# Nanobody changes against a Bacteroidota dTTP/UTP pyrophosphatase

The surface covered by the binder is a mixed one. On the target, a loop (P43, D44, T45, L46) leads to a helix carrying E50, L53, Y54, C57, E58 and A61. Beside them lie strand residues C115 and Q122 to F125, and a second helix with R185, E189 and K192. Greasy spots therefore sit next to charges of both signs. The target is dTTP/UTP pyrophosphatase from Bacteroidota, possibly a single domain of it. Everything below, poses and rankings alike, is computed; nothing here was measured in an assay.

Target sequence: MLENLEKYKIILASNSPRRKELLSGLGIKYEVKTLPGIEETYPDTLKAEEIPLYIACEKAAAYRNTMHPDELIITADTIVWLDGVVMGKPHNEDDARQMLWKLSGKTHQVITGVCLTTVGAQRSFSAVTEVTFAELSDEEIDYYIRVYKPMDKAGSYGIQEWIGFIGVRGISGSYFNVMGLPVQRLYTELKKL

Starting nanobody (VHH): QVQLVESGGGLVQAGGSLRLSCVVSGSFSSNYLMGWYRQAPGKQRELVAAIKSDGSTDYVDSVKGRFTISKDNAKKTVYLQMNSLKPEDTADYFCNLMQFTSDEAEVWGQGTQVTVSS

Predicted complex (target, then binder):
């Protein structure tokens, strides 16, 4: 499947182990390439899906000056969005604890922006998944952070880990989007190329 | 197809003012962000000011109080009023349009040079 992509050298511009696993699940050949010094800042006026869309496109802009004519570059950014607040990657364990405390007992959105870039075109899309947590005790939160060290994850959690087993009551939308890449939607958009 | 054309750059003495204009041609999303970026020699391009379709704005700290971004929807034009210019503001200035969820997500202008002499 995705034979229309054989003309491209596909580049995943992410070192995320989860995104590598997810993209590999589509059965396509790709290479990983990342550039240092890409800042993930955004204007304060952006909200919800605008934020990860902006960041994904900013990541792509760093590659456009040096990309080859046959390359297709995939960039992505994932945020956890609760009550108008972005829960990014935690800066330290105290930050992670506070994020999980805020998510406890609530429904939040996991929003990924994806940007598909070639020399001639740039497409973007977002995907949203709602995730509902049970109430988590302080002991459960502390245990998860200590044992699983979710410092590389938006919202300080991975749904595929222990916290998902004991703490996620339900989801609406793609499970894989919560892991960091909305691969069903990505597949649909890749077919259009 | 969307195109951006900048104008208004040039040479100005420190303390002076310039007004950059960016005219947008073509059809584009009603949900967008437009911005001015700058790139000095040997440095990475940085966002200077942004204006969202709803009129809200944001600025990098180094230009707050000196630069103002605005738009004229009827003329499809975004402006950057640059006051109290400093030599550090010398750069190529680029207009950018970002359309959220689009087949043409990001569009750049060709740039206009601003040189601030001391």
């Amino acid at each position: 499947m995705l034979e229309n992509l054989e003309k491209y050298k596909i580049i995943l511009a992410s070192n995320s182990p989860r995104r590598k696993e997810l993209l590999s699940g589509l059965g396509i050949k790709y290479e990983v390439k990342t550039l240092p010094g890409i800042e993930e800042t955004y204007p304060d006026t952006l909200k919800a899906e605008e934020i990860p869309l902006y960041i994904a496109c900013e990541k792509a802009a760093a590659y456009r000056n040096t990309m080859h004519p046959d390359e297709l570059i995939i960039t992505a950014d994932t945020i956890v969005w609760l009550d108008g607040v972005v829960m990014g990657k935690p800066h330290n364990e105290d930050d992670a604890r506070q994020m999980l405390w805020k998510l406890s007992g609530k429904t939040h959105q996991v929003i990924t922006g994806v940007c598909l870039t070639t020399v001639g075109a740039q497409r973007s899309f977002s995907a949203v998944t709602e995730v509902t947590f049970a109430e988590l005790s302080d002991e459960e939160i502390d245990y998860y952070i200590r044992v699983y060290k979710p410092m590389d994850k938006a919202g300080s959690y991975g749904i595929q880990e222990w916290i998902g087993f004991i703490g996620v009551r339900g989801i609406s939308g793609s499970y894989f989007n919560v892991m960091g890449l909305p691969v069903q939607r990505l597949y649909t958009e890749l077919k259009k190329l | 197809q969307v195109q951006l054309v900048e104008s208004g750059g040039g040479l100005v003495q420190a303390g002076g003012s310039l007004r950059l204009s960016c005219v947008v041609s073509g059809s584009f999303s009603s949900n967008y962000l437009m911005g001015w970026y700058r790139q000095a020699p040997g440095k990475q391009r940085e966002l200077v000011a942004a204006i969202k379709s709803d009129g809200s704005t944001d600025y990098v700290d180094s230009v707050k109080g000196r630069f103002t971004i605005s738009k004229d929807n009827a003329k499809k034009t975004v402006y950057l009023q640059m006051n109290s210019l400093k030599p550090e503001d010398t750069a190529d200035y680029f207009c950018n349009l970002m359309q959220f969820t689009s087949d043409e997500a990001e569009v750049w202008g060709q740039g206009t040079q601003v040189t601030v002499s001391s």

Residues are numbered sequentially along each chain, not by an antibody scheme. In the starting model, the binder's CDR1 residue L33 rests on L46 and Y54. In CDR2, K52 forms a salt bridge with E50, and D58 lies by P43 and D44. CDR3 supplies M98 and F100 for the greasy helix face, D103 for R123, and a stretch of backbone that hydrogen-bonds to S124 and Q122. Framework residues Y37 and L47 touch Y54 and P43. Each candidate below is compared with the parent, the best-ranked design at that point.

## S56→Y

Replacing S56 with tyrosine makes the candidate rank far worse, and the parent stays. S56 is a CDR2 residue that hydrogen-bonds to T45 in the target's loop. With Y56 the model finds no binding pose it can trust, so there are no new contacts to read. A likely reason is size: a large aromatic ring replaces a very small side chain beside the loop.

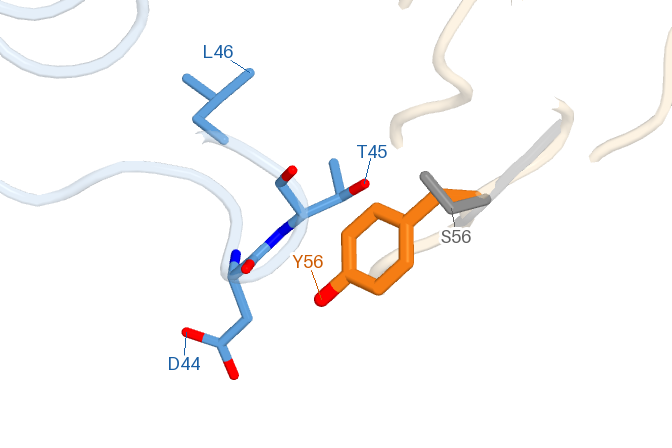
S56→Y modelled onto the parent's pose, near target residues D44, T45 and L46, with the old side chain gray, the new one orange and the target blue. Each close-up shows one of several predicted models, with close polar atoms joined by dashes; some don't hold up in repeat predictions, and the text doesn't count them.

## N31→D + S102→G + D103→Y + E104→W

This candidate, with one change in CDR1 and three in CDR3, ranks far worse than the parent, which is kept. N31 and E104 have only slight contact with E50 and Q122. S102 hydrogen-bonds to S124 through its backbone, and D103 forms a salt bridge with R123. The changed design has no reliable predicted pose. Tyrosine cannot replace the negative charge facing R123, which may contribute, but the four changes cannot be separated.

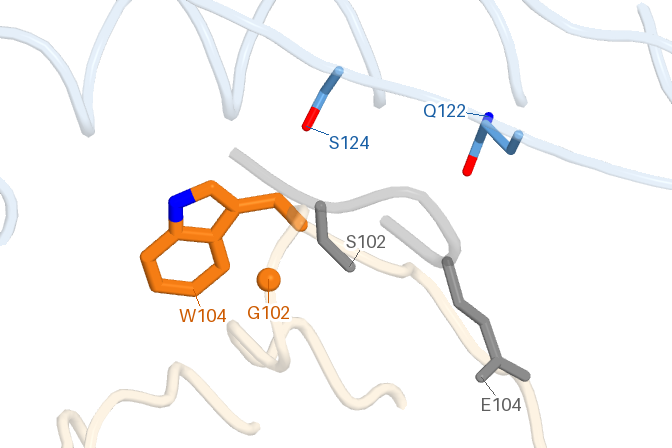
E104→W and S102→G modelled onto the parent's pose, near target residues Q122 and S124.

## L33→W + D58→E + F100→L + D103→H

Again the candidate ranks far worse and the parent stands. L33 packs against L46 and Y54, while F100 reaches L46, E50 and L53. D58 touches P43 and hydrogen-bonds to the backbone of D44, despite the like charge there; D103 pairs with R123. The model settles on no dependable pose for the combination. Losing the acidic partner of R123 is one possible cause, though any of the four changes could be responsible.

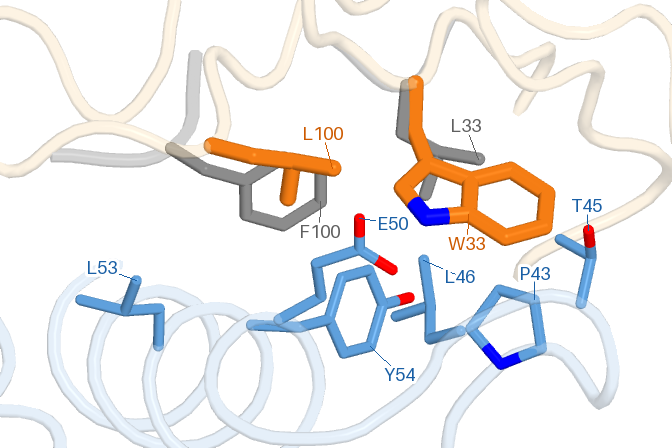
F100→L and L33→W modelled onto the parent's pose, near target residues P43, T45, L46, E50, L53 and Y54.

## D58→Y

The single change D58→Y ranks better, and this candidate becomes the parent. D58, in CDR2, packs on P43 and hydrogen-bonds to the backbone of D44, but its negative charge also sits close to D44's own. Y58 keeps only the packing on P43. Nearby, S56 trades its hydrogen bond to T45 for packing, and A50 loses touch with P43. Relief from the like charge could explain the gain, although the contact list is shorter overall.

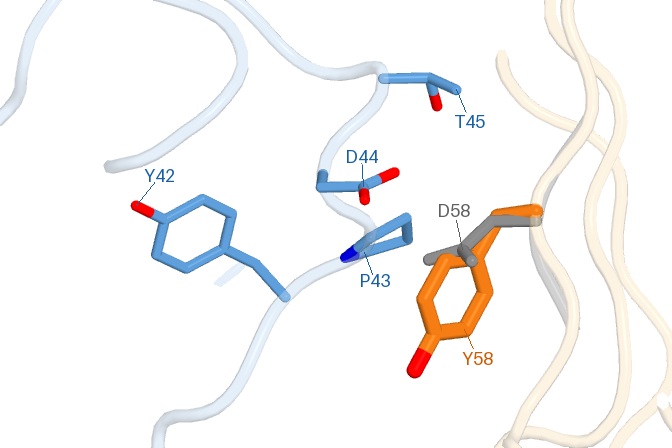
D58→Y near target residues Y42, P43, D44 and T45.

## E106→Q

Changing E106 to glutamine ranks better, so Q106 is carried forward. In the parent, this CDR3 residue places a negative charge near the target's E58 while its backbone hydrogen-bonds to Q122. Q106 keeps that backbone bond, adds a hydrogen bond to E58 and packs on C57. The side chains are similar in size, so the likely benefit is the removal of a charge that E58 would repel.

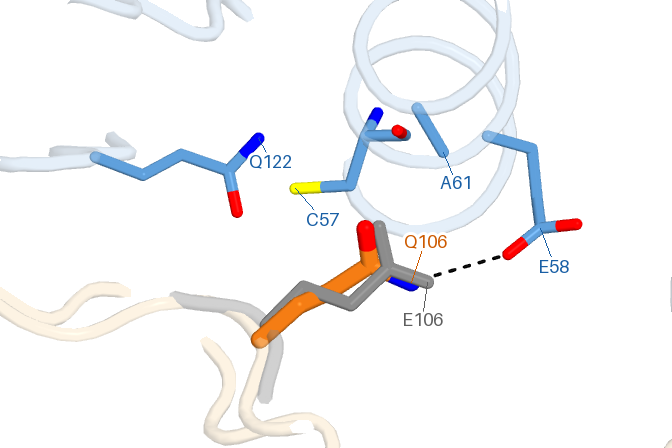
E106→Q near target residues C57, E58, A61 and Q122.

## M98→I + S102→G + A105→G + Q106→P

Together these four CDR3 changes rank better, and the candidate becomes the parent. I98 still packs on Y54 but leaves C57. G102 gives up the backbone hydrogen bonds to S124, and G105 keeps its backbone pairing with Q122 without the packing. P106 loses the hydrogen bonds to E58 and Q122, yet packs on C57, C115 and Q122. Elsewhere, D103 gains packing on R123 and a backbone pairing with S124, though it now lies near the like-charged E189; F100 loses L53. The broader nonpolar contact at P106 may help, but no single change can be credited.

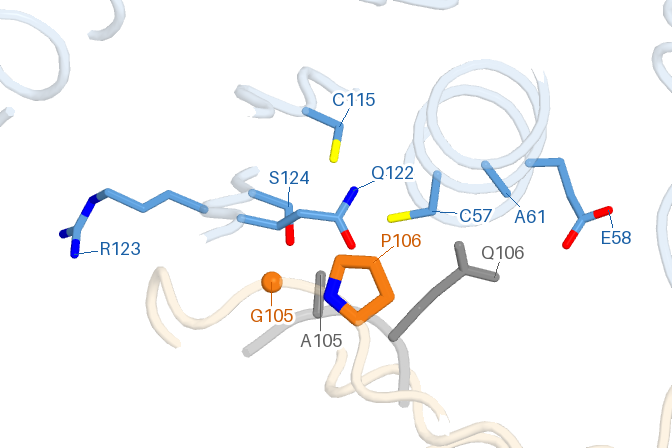
Q106→P and A105→G near target residues C57, E58, A61, C115, Q122, R123 and S124.

## Y58→D

Returning position 58 to aspartate ranks about the same, so the parent keeps Y58. Both side chains pack on P43. D58 regains the hydrogen bond to the backbone of D44 and, with it, the nearby like charge. Those two effects may roughly cancel. In this parent, at least, the position tolerates either side chain, which weakens any simple account based on charge repulsion.

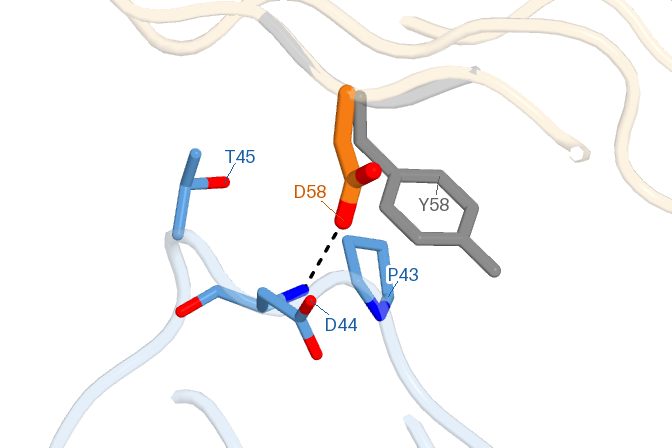
Y58→D near target residues P43, D44 and T45.

## F100→Y

This candidate ranks far worse, and F100 stays in the parent. F100 is a CDR3 residue packed against L46 and E50. Tyrosine differs from phenylalanine by a single hydroxyl group, yet the model no longer gives a trustworthy pose. The likely inference is that this spot has little room for the extra polar group, although without a pose the contacts cannot confirm it.

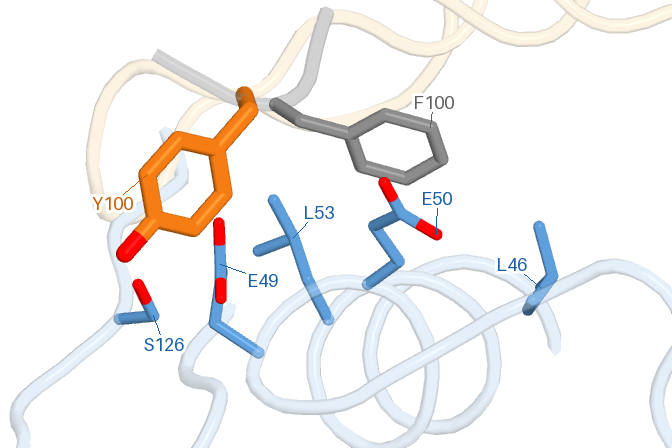
F100→Y modelled onto the parent's pose, near target residues L46, E49, E50, L53 and S126.

## D103→K

Reversing the charge at position 103 ranks far worse; the parent is unchanged. There, D103 forms salt bridges with R123 and K192, packs on R123 and pairs backbone to backbone with S124, at the price of lying near E189. K103 keeps the pairing with S124 and gains a salt bridge with E189, but loses R123 and sits near the like-charged K192. K52 also loses its packing on T45. One favorable charge pair probably does not repay the two given up.

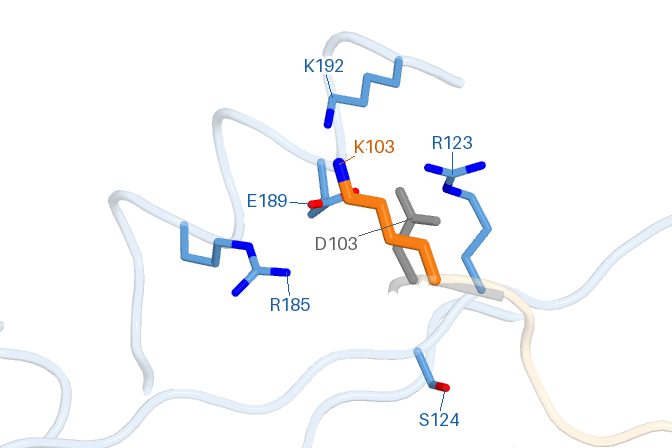
D103→K near target residues R123, S124, R185, E189 and K192.

## F100→S + G102→E + E104→Y + G105→S

With these four CDR3 changes the candidate ranks far worse, leaving the parent in place. F100 packs on L46 and E50, G102 lies lightly against S124, F125 and R185, and the backbones of E104 and G105 hydrogen-bond to S124 and Q122. No convincing pose is predicted once all four are altered. Serine at position 100 removes a large nonpolar surface, a plausible part of the problem, but the blame cannot be divided.

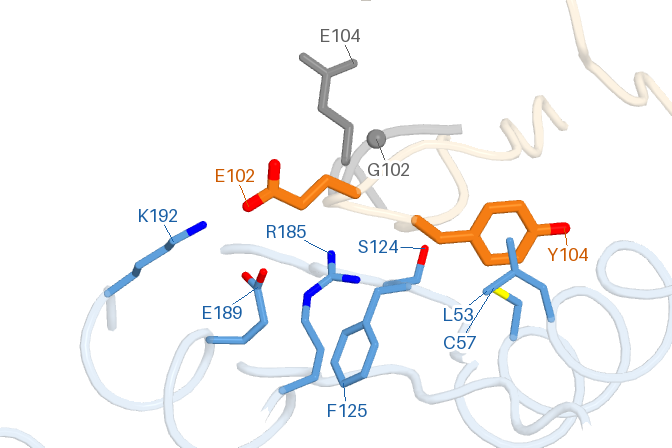
E104→Y and G102→E modelled onto the parent's pose, near target residues L53, C57, S124, F125, R185, E189 and K192.

## K52→H + Q99→I + G102→Q + D103→E

This candidate ranks far worse, and the parent remains. H52 packs on and hydrogen-bonds to E50, but loses the salt bridge there and K52's contacts with T45 and L46. I99, like Q99, lies only lightly against L53. Q102 gains a hydrogen bond to R185 and another to the backbone of S126. E103 keeps its pairing with S124 but not the salt bridges with R123 and K192, and P106 loses C115. The lost charge pairs probably outweigh the new hydrogen bonds, with no way to rank the four changes.

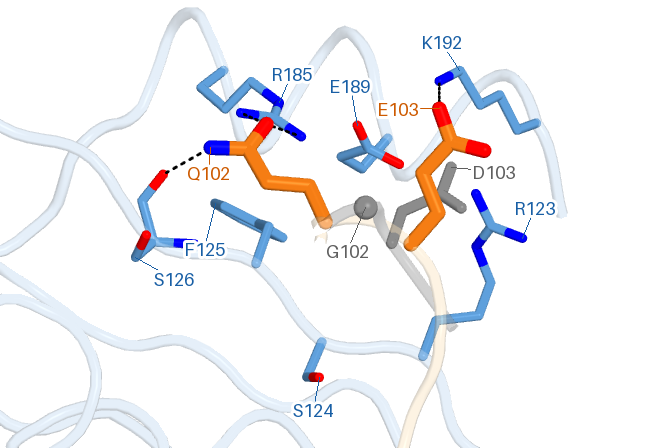
D103→E and G102→Q near target residues R123, S124, F125, S126, R185, E189 and K192.

## I98→F

Phenylalanine at position 98 ranks far worse, so I98 is retained. I98 packs on the target's Y54; F98 does too, and also reaches C57. The losses are elsewhere in CDR3: D103 drops its salt bridge with K192, and P106 no longer packs on C115. The bulkier ring may disturb its neighbors, so that one added contact comes at the expense of others.

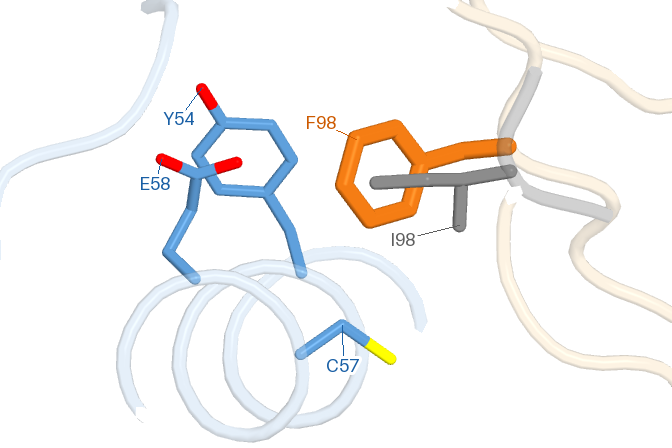
I98→F near target residues Y54, C57 and E58.

## S56→A

Alanine at position 56 ranks about the same, and the parent keeps S56. In both designs this CDR2 residue packs on T45, and no other contact changes. The serine hydroxyl makes no listed hydrogen bond in the parent, so removing it would be expected to cost little. A small side chain seems to be enough here.

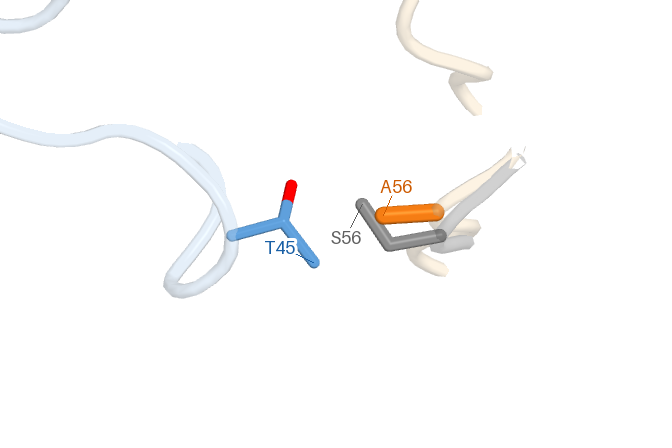
S56→A near target residue T45.

## S56→G + T57→R + Y58→G + G105→S

Three CDR2 changes and one in CDR3 give a candidate that ranks far worse; the parent holds. G56 and G58 have little left to pack with, loosening the contacts with T45 and P43. R57 lies lightly by D44 and T45. S105 loses the backbone pairing with Q122. K52's bond to the backbone of T45, E104's backbone bond to S124 and P106's contact with C115 also go, while A50 regains P43 and F100 regains L53. The lost side-chain surface may matter, but the changes are not separable.

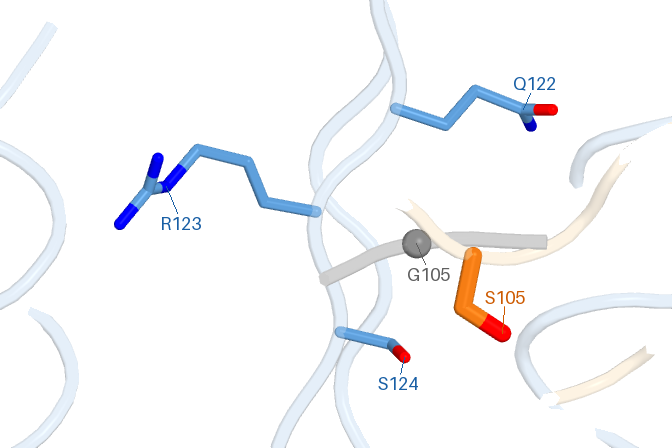
G105→S near target residues Q122, R123 and S124.

## L33→N + K52→R + D103→E + P106→G

This candidate ranks far worse, and the parent is kept. L33 packs on L46 and Y54; K52 joins E50, T45 and L46; D103 bridges R123 and K192; P106 covers C57, C115 and Q122. The model offers no pose worth trusting after the changes. K52→R and D103→E preserve charge, whereas L33→N and P106→G remove nonpolar surface, which may be the larger loss. The combination cannot prove it.

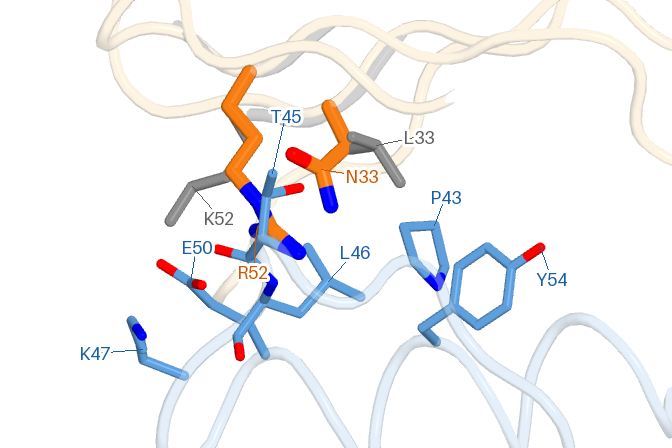
K52→R and L33→N modelled onto the parent's pose, near target residues P43, T45, L46, K47, E50 and Y54.

## L33→Q

On its own, L33→Q ranks far worse, and the parent retains leucine. L33 is the CDR1 residue resting on L46 and Y54. With glutamine there, the prediction yields no pose to rely on. A polar amide is a poor substitute for a nonpolar side chain against leucine and an aromatic ring, which is the likely reason.

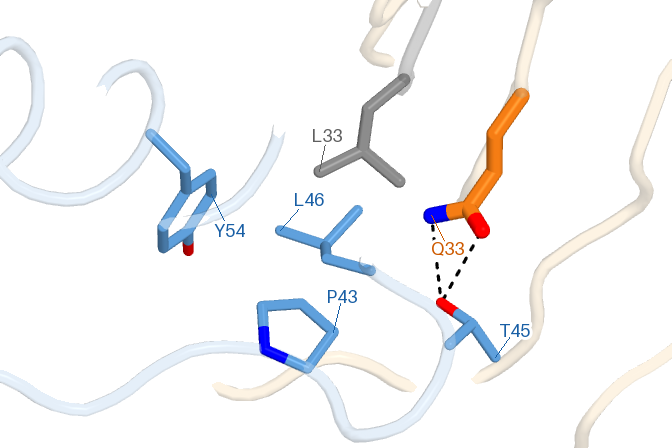
L33→Q near target residues P43, T45, L46 and Y54.

## G105→Y

Tyrosine at position 105 ranks far worse, so G105 stays. It does make contacts: Y105 packs on Q122 and R123 and hydrogen-bonds to R123. But the backbone pairing with Q122 disappears, and D103 exchanges its salt bridge and packing with R123 for a salt bridge with R185. K52 also loses its packing on T45. The large side chain probably crowds a place where the chain needs to lie close to the target.

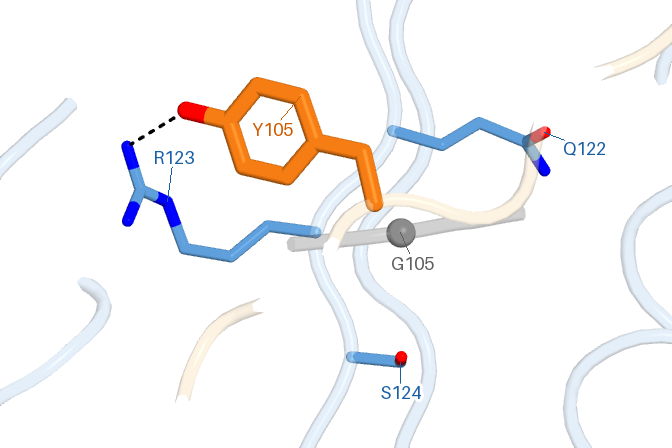
G105→Y near target residues Q122, R123 and S124.

## F100→I + G102→Y + D103→W + G105→T

This set of CDR3 changes ranks far worse, and the parent stands. F100 packs on L46 and E50, G102 skirts S124, F125 and R185, D103 bridges R123 and K192, and G105 pairs with the backbone of Q122. The changed loop gets no pose the model can support. Tryptophan removes the negative charge at position 103, a plausible contributor among four changes that cannot be told apart.

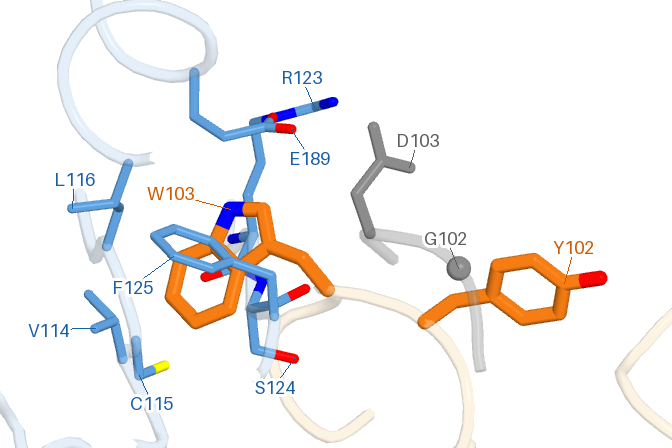
D103→W and G102→Y modelled onto the parent's pose, near target residues V114, C115, L116, R123, S124, F125 and E189.

## The best design

The best-ranked design is the one carrying D58→Y, M98→I, S102→G, A105→G and E106→P, the last reached by way of glutamine. It ranks far better than the starting nanobody, and its interface is predicted with confidence.

Best design: QVQLVESGGGLVQAGGSLRLSCVVSGSFSSNYLMGWYRQAPGKQRELVAAIKSDGSTYYVDSVKGRFTISKDNAKKTVYLQMNSLKPEDTADYFCNLIQFTGDEGPVWGQGTQVTVSS

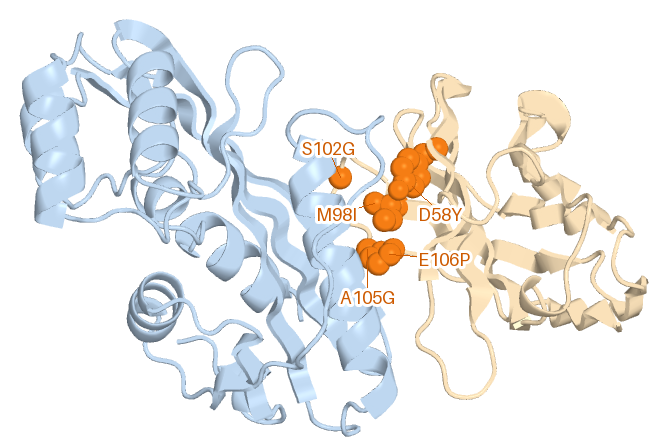
The whole final complex, with the target pale blue, the binder pale orange and the side chains that differ from the start shown as orange spheres.

## What this target wants from a binder

The predictions favor nonpolar side chains over the L46 and Y54 patch. L33 should stay nonpolar, since glutamine alone is damaging, and F100 should stay phenylalanine, since even tyrosine fails. Isoleucine serves at position 98, where phenylalanine is too much.

Around R123 and K192, they favor a negative charge. Aspartate at position 103 meets both, and lysine fails there. Glutamate appears only in failed combinations, so its own effect is unknown. K52 looks valuable opposite E50 and beside T45, but it too is changed only in company.

Next to Q122, the predictions favor a small residue at position 105 that lets the backbone pair; tyrosine there is costly. Near E58 and C57, position 106 is better without a negative charge. Glutamine shows this on its own, while proline's added value is tied to the changes made with it.

By the P43 to T45 loop, position 56 should stay small: serine and alanine rank alike, and tyrosine fails. Position 58 is more forgiving, since tyrosine and aspartate rank about equally in the later parent. The main things to avoid are polar groups on the greasy patch, a positive charge facing R123 and K192, and bulk where CDR3 runs close to the strand. A new contact is no guarantee of a better rank if it displaces those already in place.